The target is a winged helix-turn-helix transcriptional regulator from Anaerolineae.

Target sequence: MTISCVEFCRALADDTRQRILQLLMDVDELSVSQIVAAFDVSQPTISHHLALLRQLDLVTSRKDGKQVYYALNRERVVACCGRLIARFDPSASRLPPEGDLLGEDTQRSHRQRRRAPDVRRNRPARERG

Starting binder: QEEEEEEEEKERELRKLAIRIEGASTLYRMLSKSPSPLALEMARQIARVRRRLVERYIRLANQ

Predicted structure:
Amino acid sequence: MTISCVEFCRALADDTRQRILQLLMDVDELSVSQIVAAFDVSQPTISHHLALLRQLDLVTSRKDGKQVYYALNRERVVACCGRLIARFDPSASRLPPEGDLLGEDTQRSHRQRRRAPDVRRNRPARERG
Amino acid sequence: QEEEEEEEEKERELRKLAIRIEGASTLYRMLSKSPSPLALEMARQIARVRRRLVERYIRLANQ
Repeated sequence: MTISCVEFCRALADDTRQRILQLLMDVDELSVSQIVAAFDVSQPTISHHLALLRQLDLVTSRKDGKQVYYALNRERVVACCGRLIARFDPSASRLPPEGDLLGEDTQRSHRQRRRAPDVRRNRPARERG
Repeated sequence: QEEEEEEEEKERELRKLAIRIEGASTLYRMLSKSPSPLALEMARQIARVRRRLVERYIRLANQ
């Protein structure tokens, strides 16, 4: 799913949305309450902006009980930035892999969720039954 | 009628360029505050994009 460069830039043209995205860049995720606490505006106003960003897939959300948590969709933001750069500065089209520019998690290792081999295999000797 | 359509298309294109320039400015500010070296490199690339967009805006506006 692809948004246009103009739609991406328009999403970034609002002061409140800019500050929300900047806040989310520095962390893995925040609840709506935590985001609201960083601003002097009402929670319905913040929720409105988050919904707009979510609709463009620039943020993701998850529920955990009664709390809703938001995170920057880093791959989406990187992809949109890269398309903007490639369209208007072709000499810079060789960007780093998409998942790495806004986060330090390696996407290759993270997707498999494999444990380190050094779990010491201490489990089987205990089971007598 | 064709002259009006050409001027309307020019105005549309100028508005799209202005939106892109503003978006690039926002991205530059966001990326420049990140401690990640990769984000800082992207910020430099975005700054070049912004300059090219501004140059294109000025050229089109002066036609």

All structures and binding outcomes here are a model's predictions, not measurements.

The first mutant combines Arg48Tyr, Val49Trp and Arg52His, which per the model probably lower affinity. In the starting design, both arginines, on the binder's second helix, form salt bridges with target Asp89, while Val49 sits against target Ile85 and Phe88. The mutant cannot be placed reliably. Lost charge pairing and tryptophan's bulk are both plausible causes.

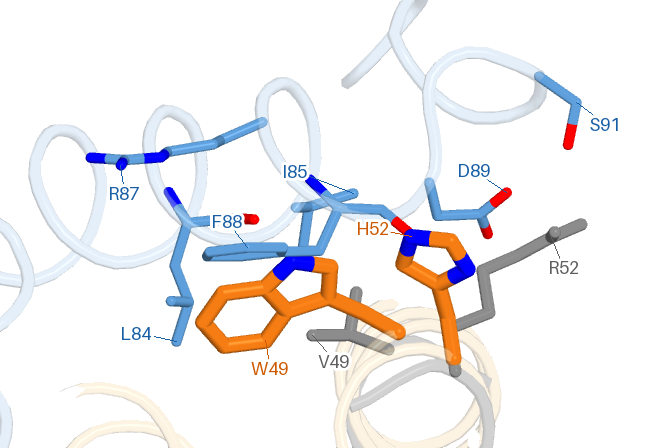
Val49Trp and Arg52His overlaid on the earlier pose near target Ile85, Phe88 and Asp89, with old side chains gray, new ones orange and target residues blue. Throughout, dashed lines are the polar contacts of just the one model drawn; the description keeps to bonds found in a majority of the models.

After Ser34Gln, predicted binding moves downward from the running best, still the starting design. Ser34 lies in the binder's loop and has no consistent target contact, and the mutant's placement is uncertain, so contacts offer no explanation.

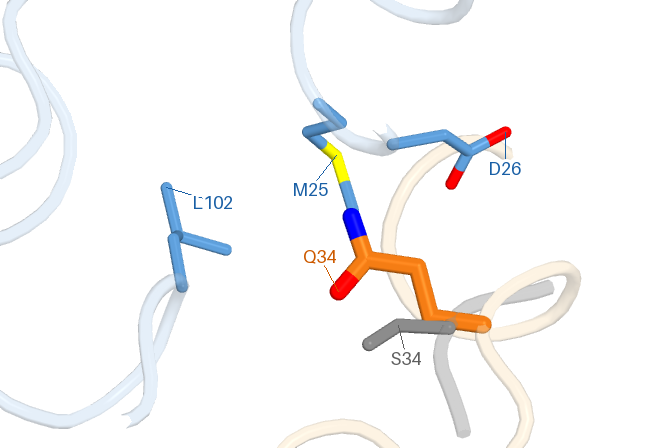
Ser34Gln overlaid on the earlier pose, with target Met25, Asp26 and Leu102.

With Glu5Gly, Glu22Met and Arg50His, the binder's predicted hold is weaker. Of the three, only Glu22 touched the target, at Ala13, and no dependable pose emerges. Glycine could also destabilize the binder's first helix, but the effects cannot be separated.

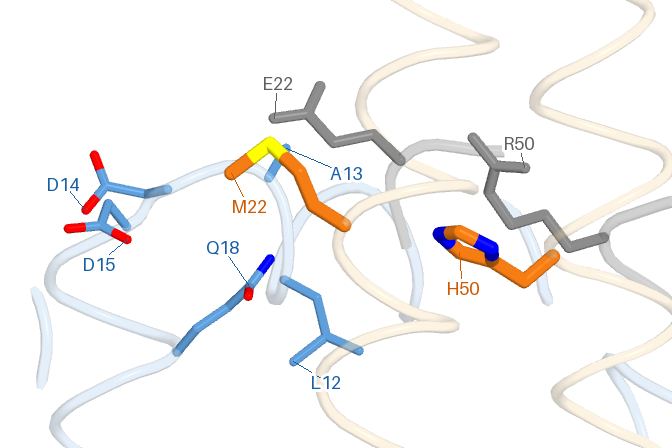
Glu22Met and Arg50His, with target Leu12, Ala13 and Asp14.

The Lys16Glu mutant underperforms the running best in the model. This reverses a charge on the binder's first helix, where Lys16 had no stable target contact. With no trustworthy pose for the mutant, the cause remains unclear.

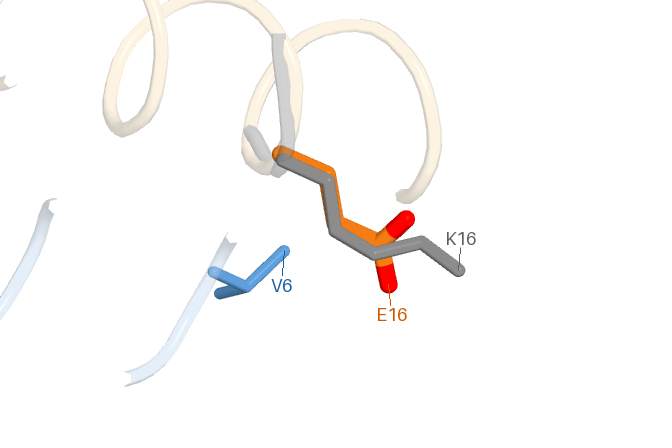
Lys16Glu, with target Val6.

Together, Leu27Met, Met42Tyr and Arg52Asn seem to diminish predicted affinity. Binder Leu27 lay against target Phe8, Leu12 and Cys81, and Met42 against target Cys81, Ile85 and Leu101. Two hydrophobic contact sites thus change shape just as Arg52's salt bridge goes, and the model finds no convincing arrangement.

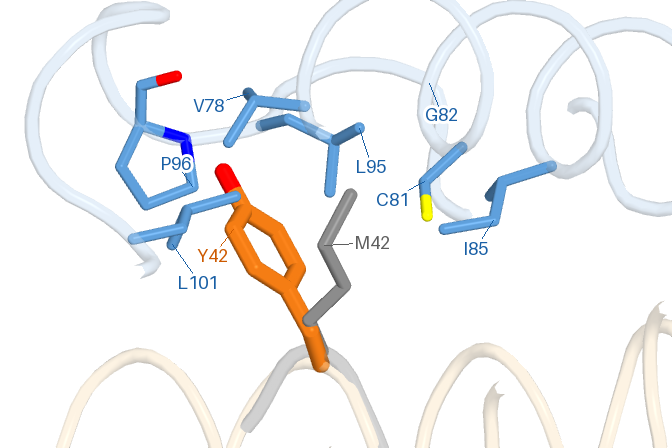
Met42Tyr overlaid on the earlier pose, with target Cys81, Ile85 and Leu101.

Per the model, Glu22Asp, Leu38Phe and Ala39Ser probably reduce affinity, so the starting design stays the running best. The original residues met target Ala13, Pro96 with Asp100, and, faintly, Leu101, respectively. The new pose is unresolved. Aspartate and serine favor helices less than the residues they replace, which may contribute.

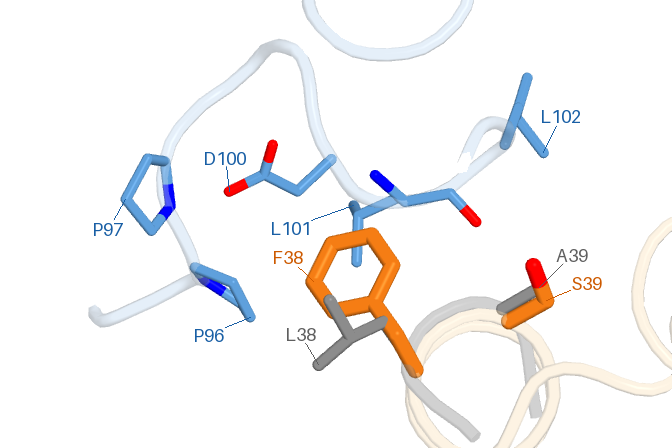
Leu38Phe and Ala39Ser overlaid on the earlier pose, with target Pro96, Asp100 and Leu101.

After Arg20Met, predicted binding moves sharply upward, and this mutant becomes the running best. Arg20, on the binder's first helix, rested on target Cys9 and Phe88 but brought its positive charge close to target Arg87. Methionine keeps both contacts and adds target Cys5 and Val6. The likely explanation is that a flexible, nonpolar side chain suits this hydrophobic patch and removes the repulsion. The gain comes even though binder Arg52 loses its salt bridge to target Asp89 in this pose.

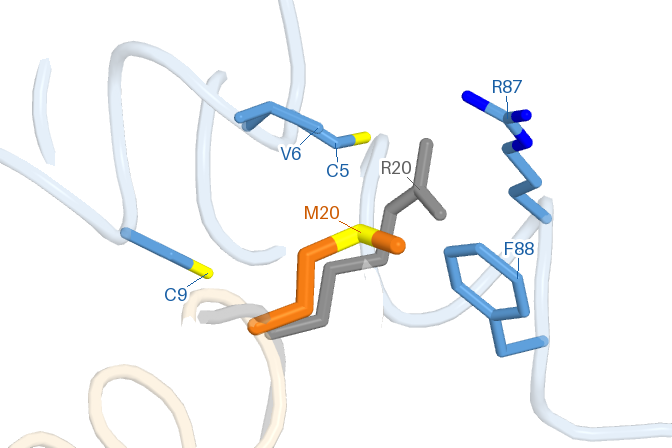
Arg20Met, with target Cys5, Val6, Cys9, Arg87 and Phe88.

In the Arg29His mutant, the modelled hold is essentially unchanged, and the substitution is not kept. Binder Arg29 hydrogen-bonded to target Gln18, whereas the shorter histidine only grazes target Gln22. That hydrogen bond apparently contributes little.

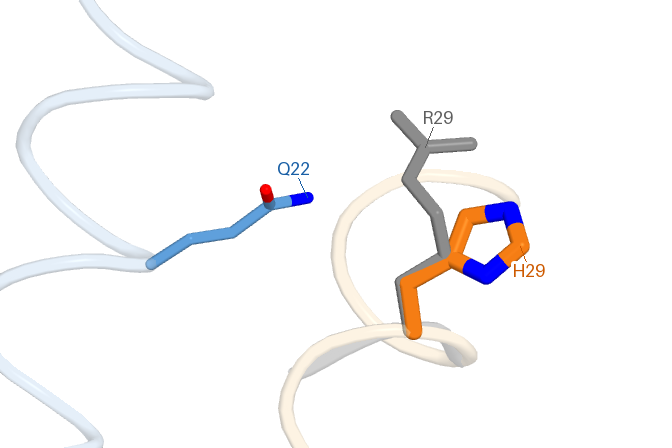
Arg29His, with the old binder overlaid on the new pose beside target Gln22.

The Val49Ile mutant falls far below the running best in predicted binding. Isoleucine meets the same target residues as valine, Ile85, Phe88 and Asp89, while binder Arg56 loses contact with Phe88 and binder Leu38 gains target Leu101. These changes hardly explain so large a drop, though there may be little room for an extra carbon.

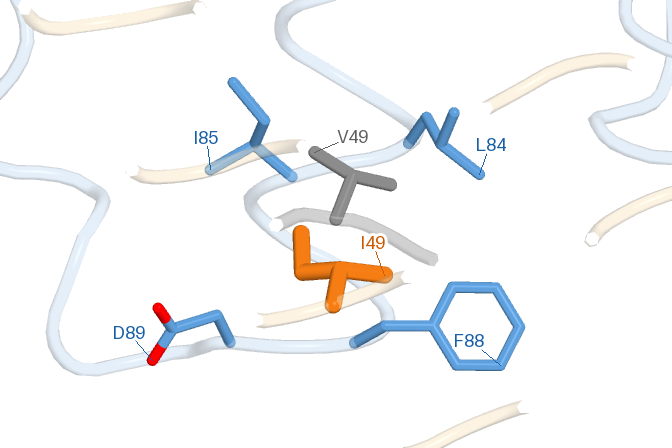
Val49Ile, with target Leu84, Ile85, Phe88 and Asp89.

Leu31Tyr seems to enhance predicted affinity and is carried forward alongside Met20. Leu31, late in the binder's first helix, made no lasting target contact, but tyrosine reaches target Met25. Aromatic rings pack well against methionine, so this plausibly extends the hydrophobic interface.

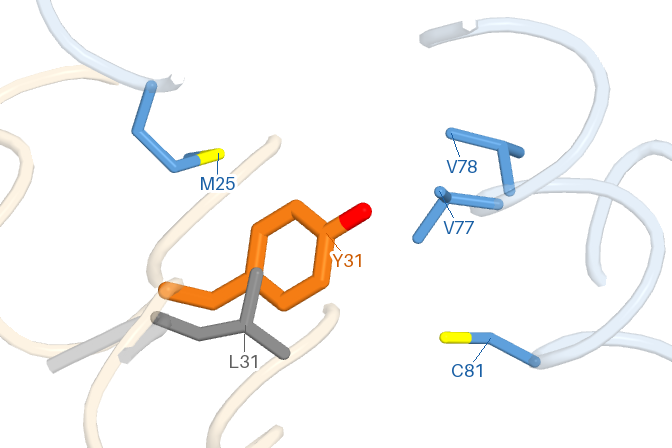
Leu31Tyr, with target Met25, Val77, Val78 and Cys81.

Per the model, Thr26Ala, Arg29His and Leu38Phe probably boost affinity, and all three join the running best. Alanine gives up Thr26's hydrogen bonds to target Gln18 and the Leu12 backbone, retaining only packing against Gln18. His29 again just brushes target Gln22, which binder Met30 now contacts. Leu38 had no persistent partner in the preceding design, whereas Phe38 lies against target Val78 and Pro97. That new packing is an attractive explanation, and Arg29His alone was neutral, but neither Ala26 nor Phe38 is tested by itself.

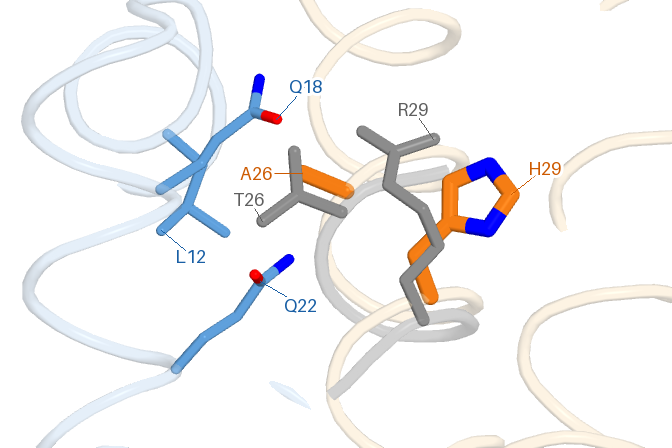
Thr26Ala and Arg29His, with target Leu12, Gln18 and Gln22.

After Ala24Lys, Ala26Gly and Phe38Pro, predicted binding moves steeply downward, with no reliable pose. Lysine puts a long, charged side chain where alanine skimmed target Cys9, glycine removes the methyl against target Gln18, and proline replaces the ring on target Val78 and Pro97. Glycine and proline may also unsettle the binder's helices.

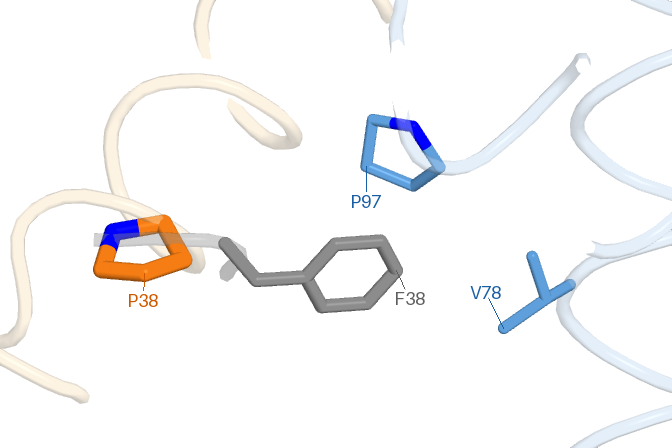
Phe38Pro overlaid on the earlier pose, with target Val78 and Pro97.

In the Leu27Val mutant, the predicted hold is about the same, and leucine stays. Valine keeps target Phe8 and Cys81 but loses Leu12. Binder Ala26 now touches Leu12 and binder Tyr31 gains target Val77, which may offset this and the contacts lost at binder Met30 and Val49.

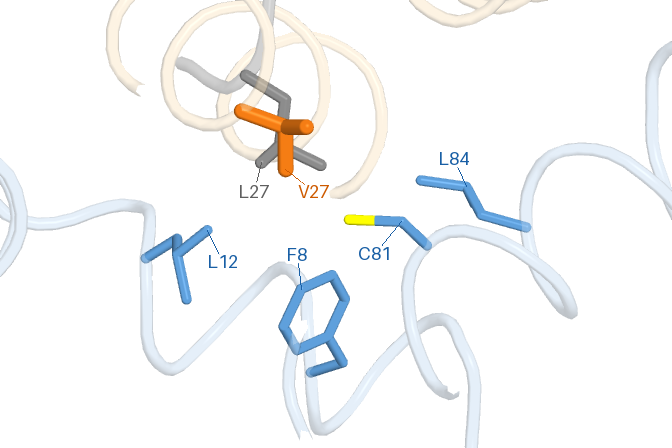
Leu27Val, with target Phe8, Leu12, Cys81 and Leu84.

The mutant with Glu22Asp, Leu27Met and Phe38Val greatly underperforms the running best in the model. Asp22 scarcely reaches target Ala13, and Val38 trades target Val78 and Pro97 for Leu101. Met27 keeps leucine's partners and adds target Leu84, while binder Met20 loses target Cys5. The shortened side chains could be responsible, but no substitution is isolated.

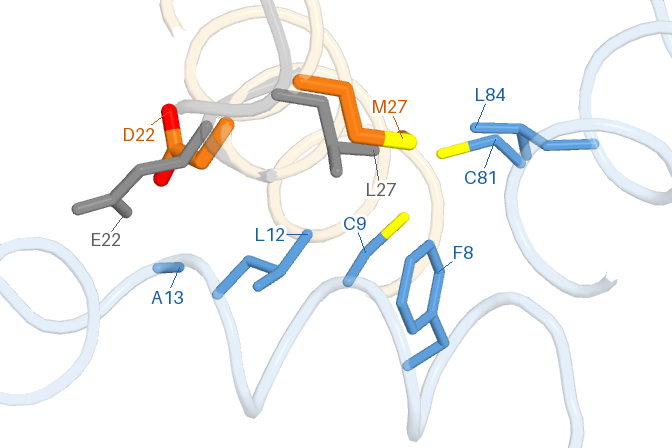
Leu27Met and Glu22Asp, with target Phe8, Leu12, Ala13, Cys81 and Leu84.

Val49Arg seems to diminish predicted affinity severely. In the running best, binder Val49 sits against target Leu84 and Ile85, and with arginine the model cannot settle on a pose. Charge would suit these nonpolar neighbors poorly, but since isoleucine also fared badly, limited space may be the common cause.

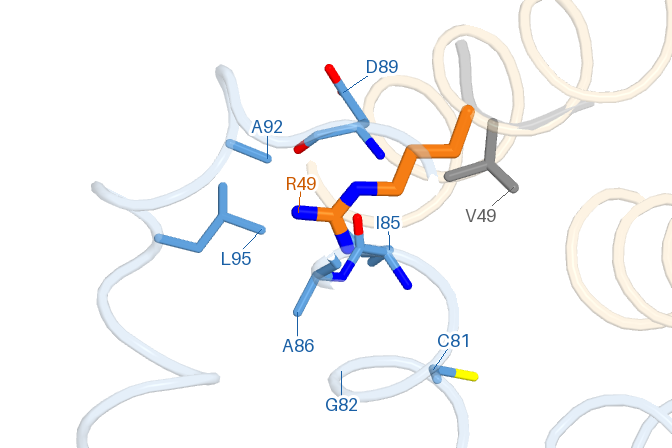
Val49Arg overlaid on the earlier pose, with target Cys81, Ile85 and Asp89.

Per the model, Phe38Tyr, Gln45Asn and Leu53Phe probably lower affinity by a wide margin. Tyr38 loses target Pro97 and barely reaches Val78, while the shorter Asn45 keeps target Ile85 but loses Leu95. Phe53 adds target Leu84 to its Phe88 contact, yet binder Val49 and Arg56 lose those two residues, respectively. The larger ring may displace its neighbors, although any of the three substitutions could contribute.

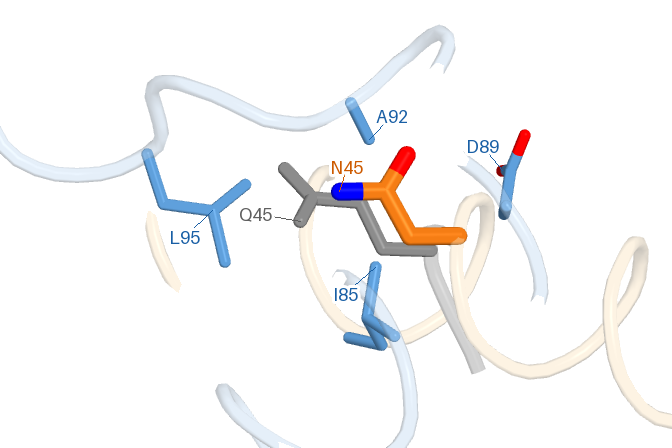
Gln45Asn, with target Ile85, Asp89, Ala92 and Leu95.

The best design overall carries Arg20Met, Thr26Ala, Arg29His, Leu31Tyr and Leu38Phe. It is predicted to bind far better than the start, with a confidently modelled interface.

Final binder: QEEEEEEEEKERELRKLAIMIEGASALYHMYSKSPSPFALEMARQIARVRRRLVERYIRLANQ

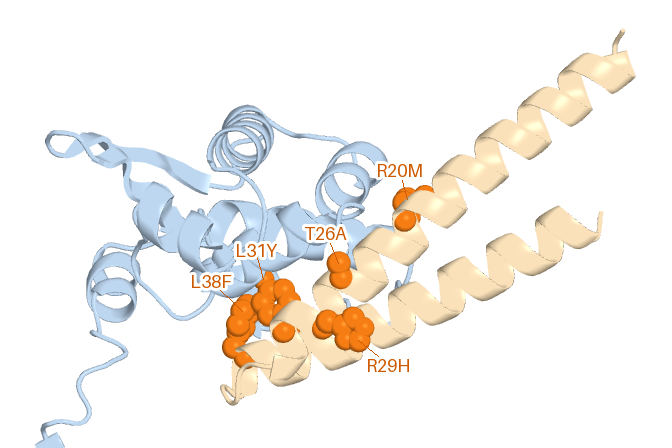
The final complex, with the target pale blue, the binder pale orange and side chains that differ from the start as orange spheres.

The predictions favor a largely hydrophobic face spanning both binder helices. The clearest preference is at binder position 20, for uncharged methionine against target Cys5, Val6, Cys9 and Phe88. Position 27 suits leucine or valine against target Phe8 and Cys81, and tyrosine at 31 joins binder Met30 on target Met25. On the second helix, valine is favored at 49, against target Leu84 and Ile85. Phenylalanine at 38, against target Val78 and Pro97, is supported only in combination.

The best design also retains Met42 on target Val78 and Cys81, Gln45 and Ile46 on target Ile85, Leu53 and Arg56 on target Phe88, and salt bridges from Arg48 and Arg52 to target Asp89, though their individual worth is untested. Hydrogen bonds to target Gln18 appear dispensable. The predictions argue against positive charge near target Arg87, side chains larger than valine at binder position 49 and, more tentatively, glycine or proline in the binder's helices.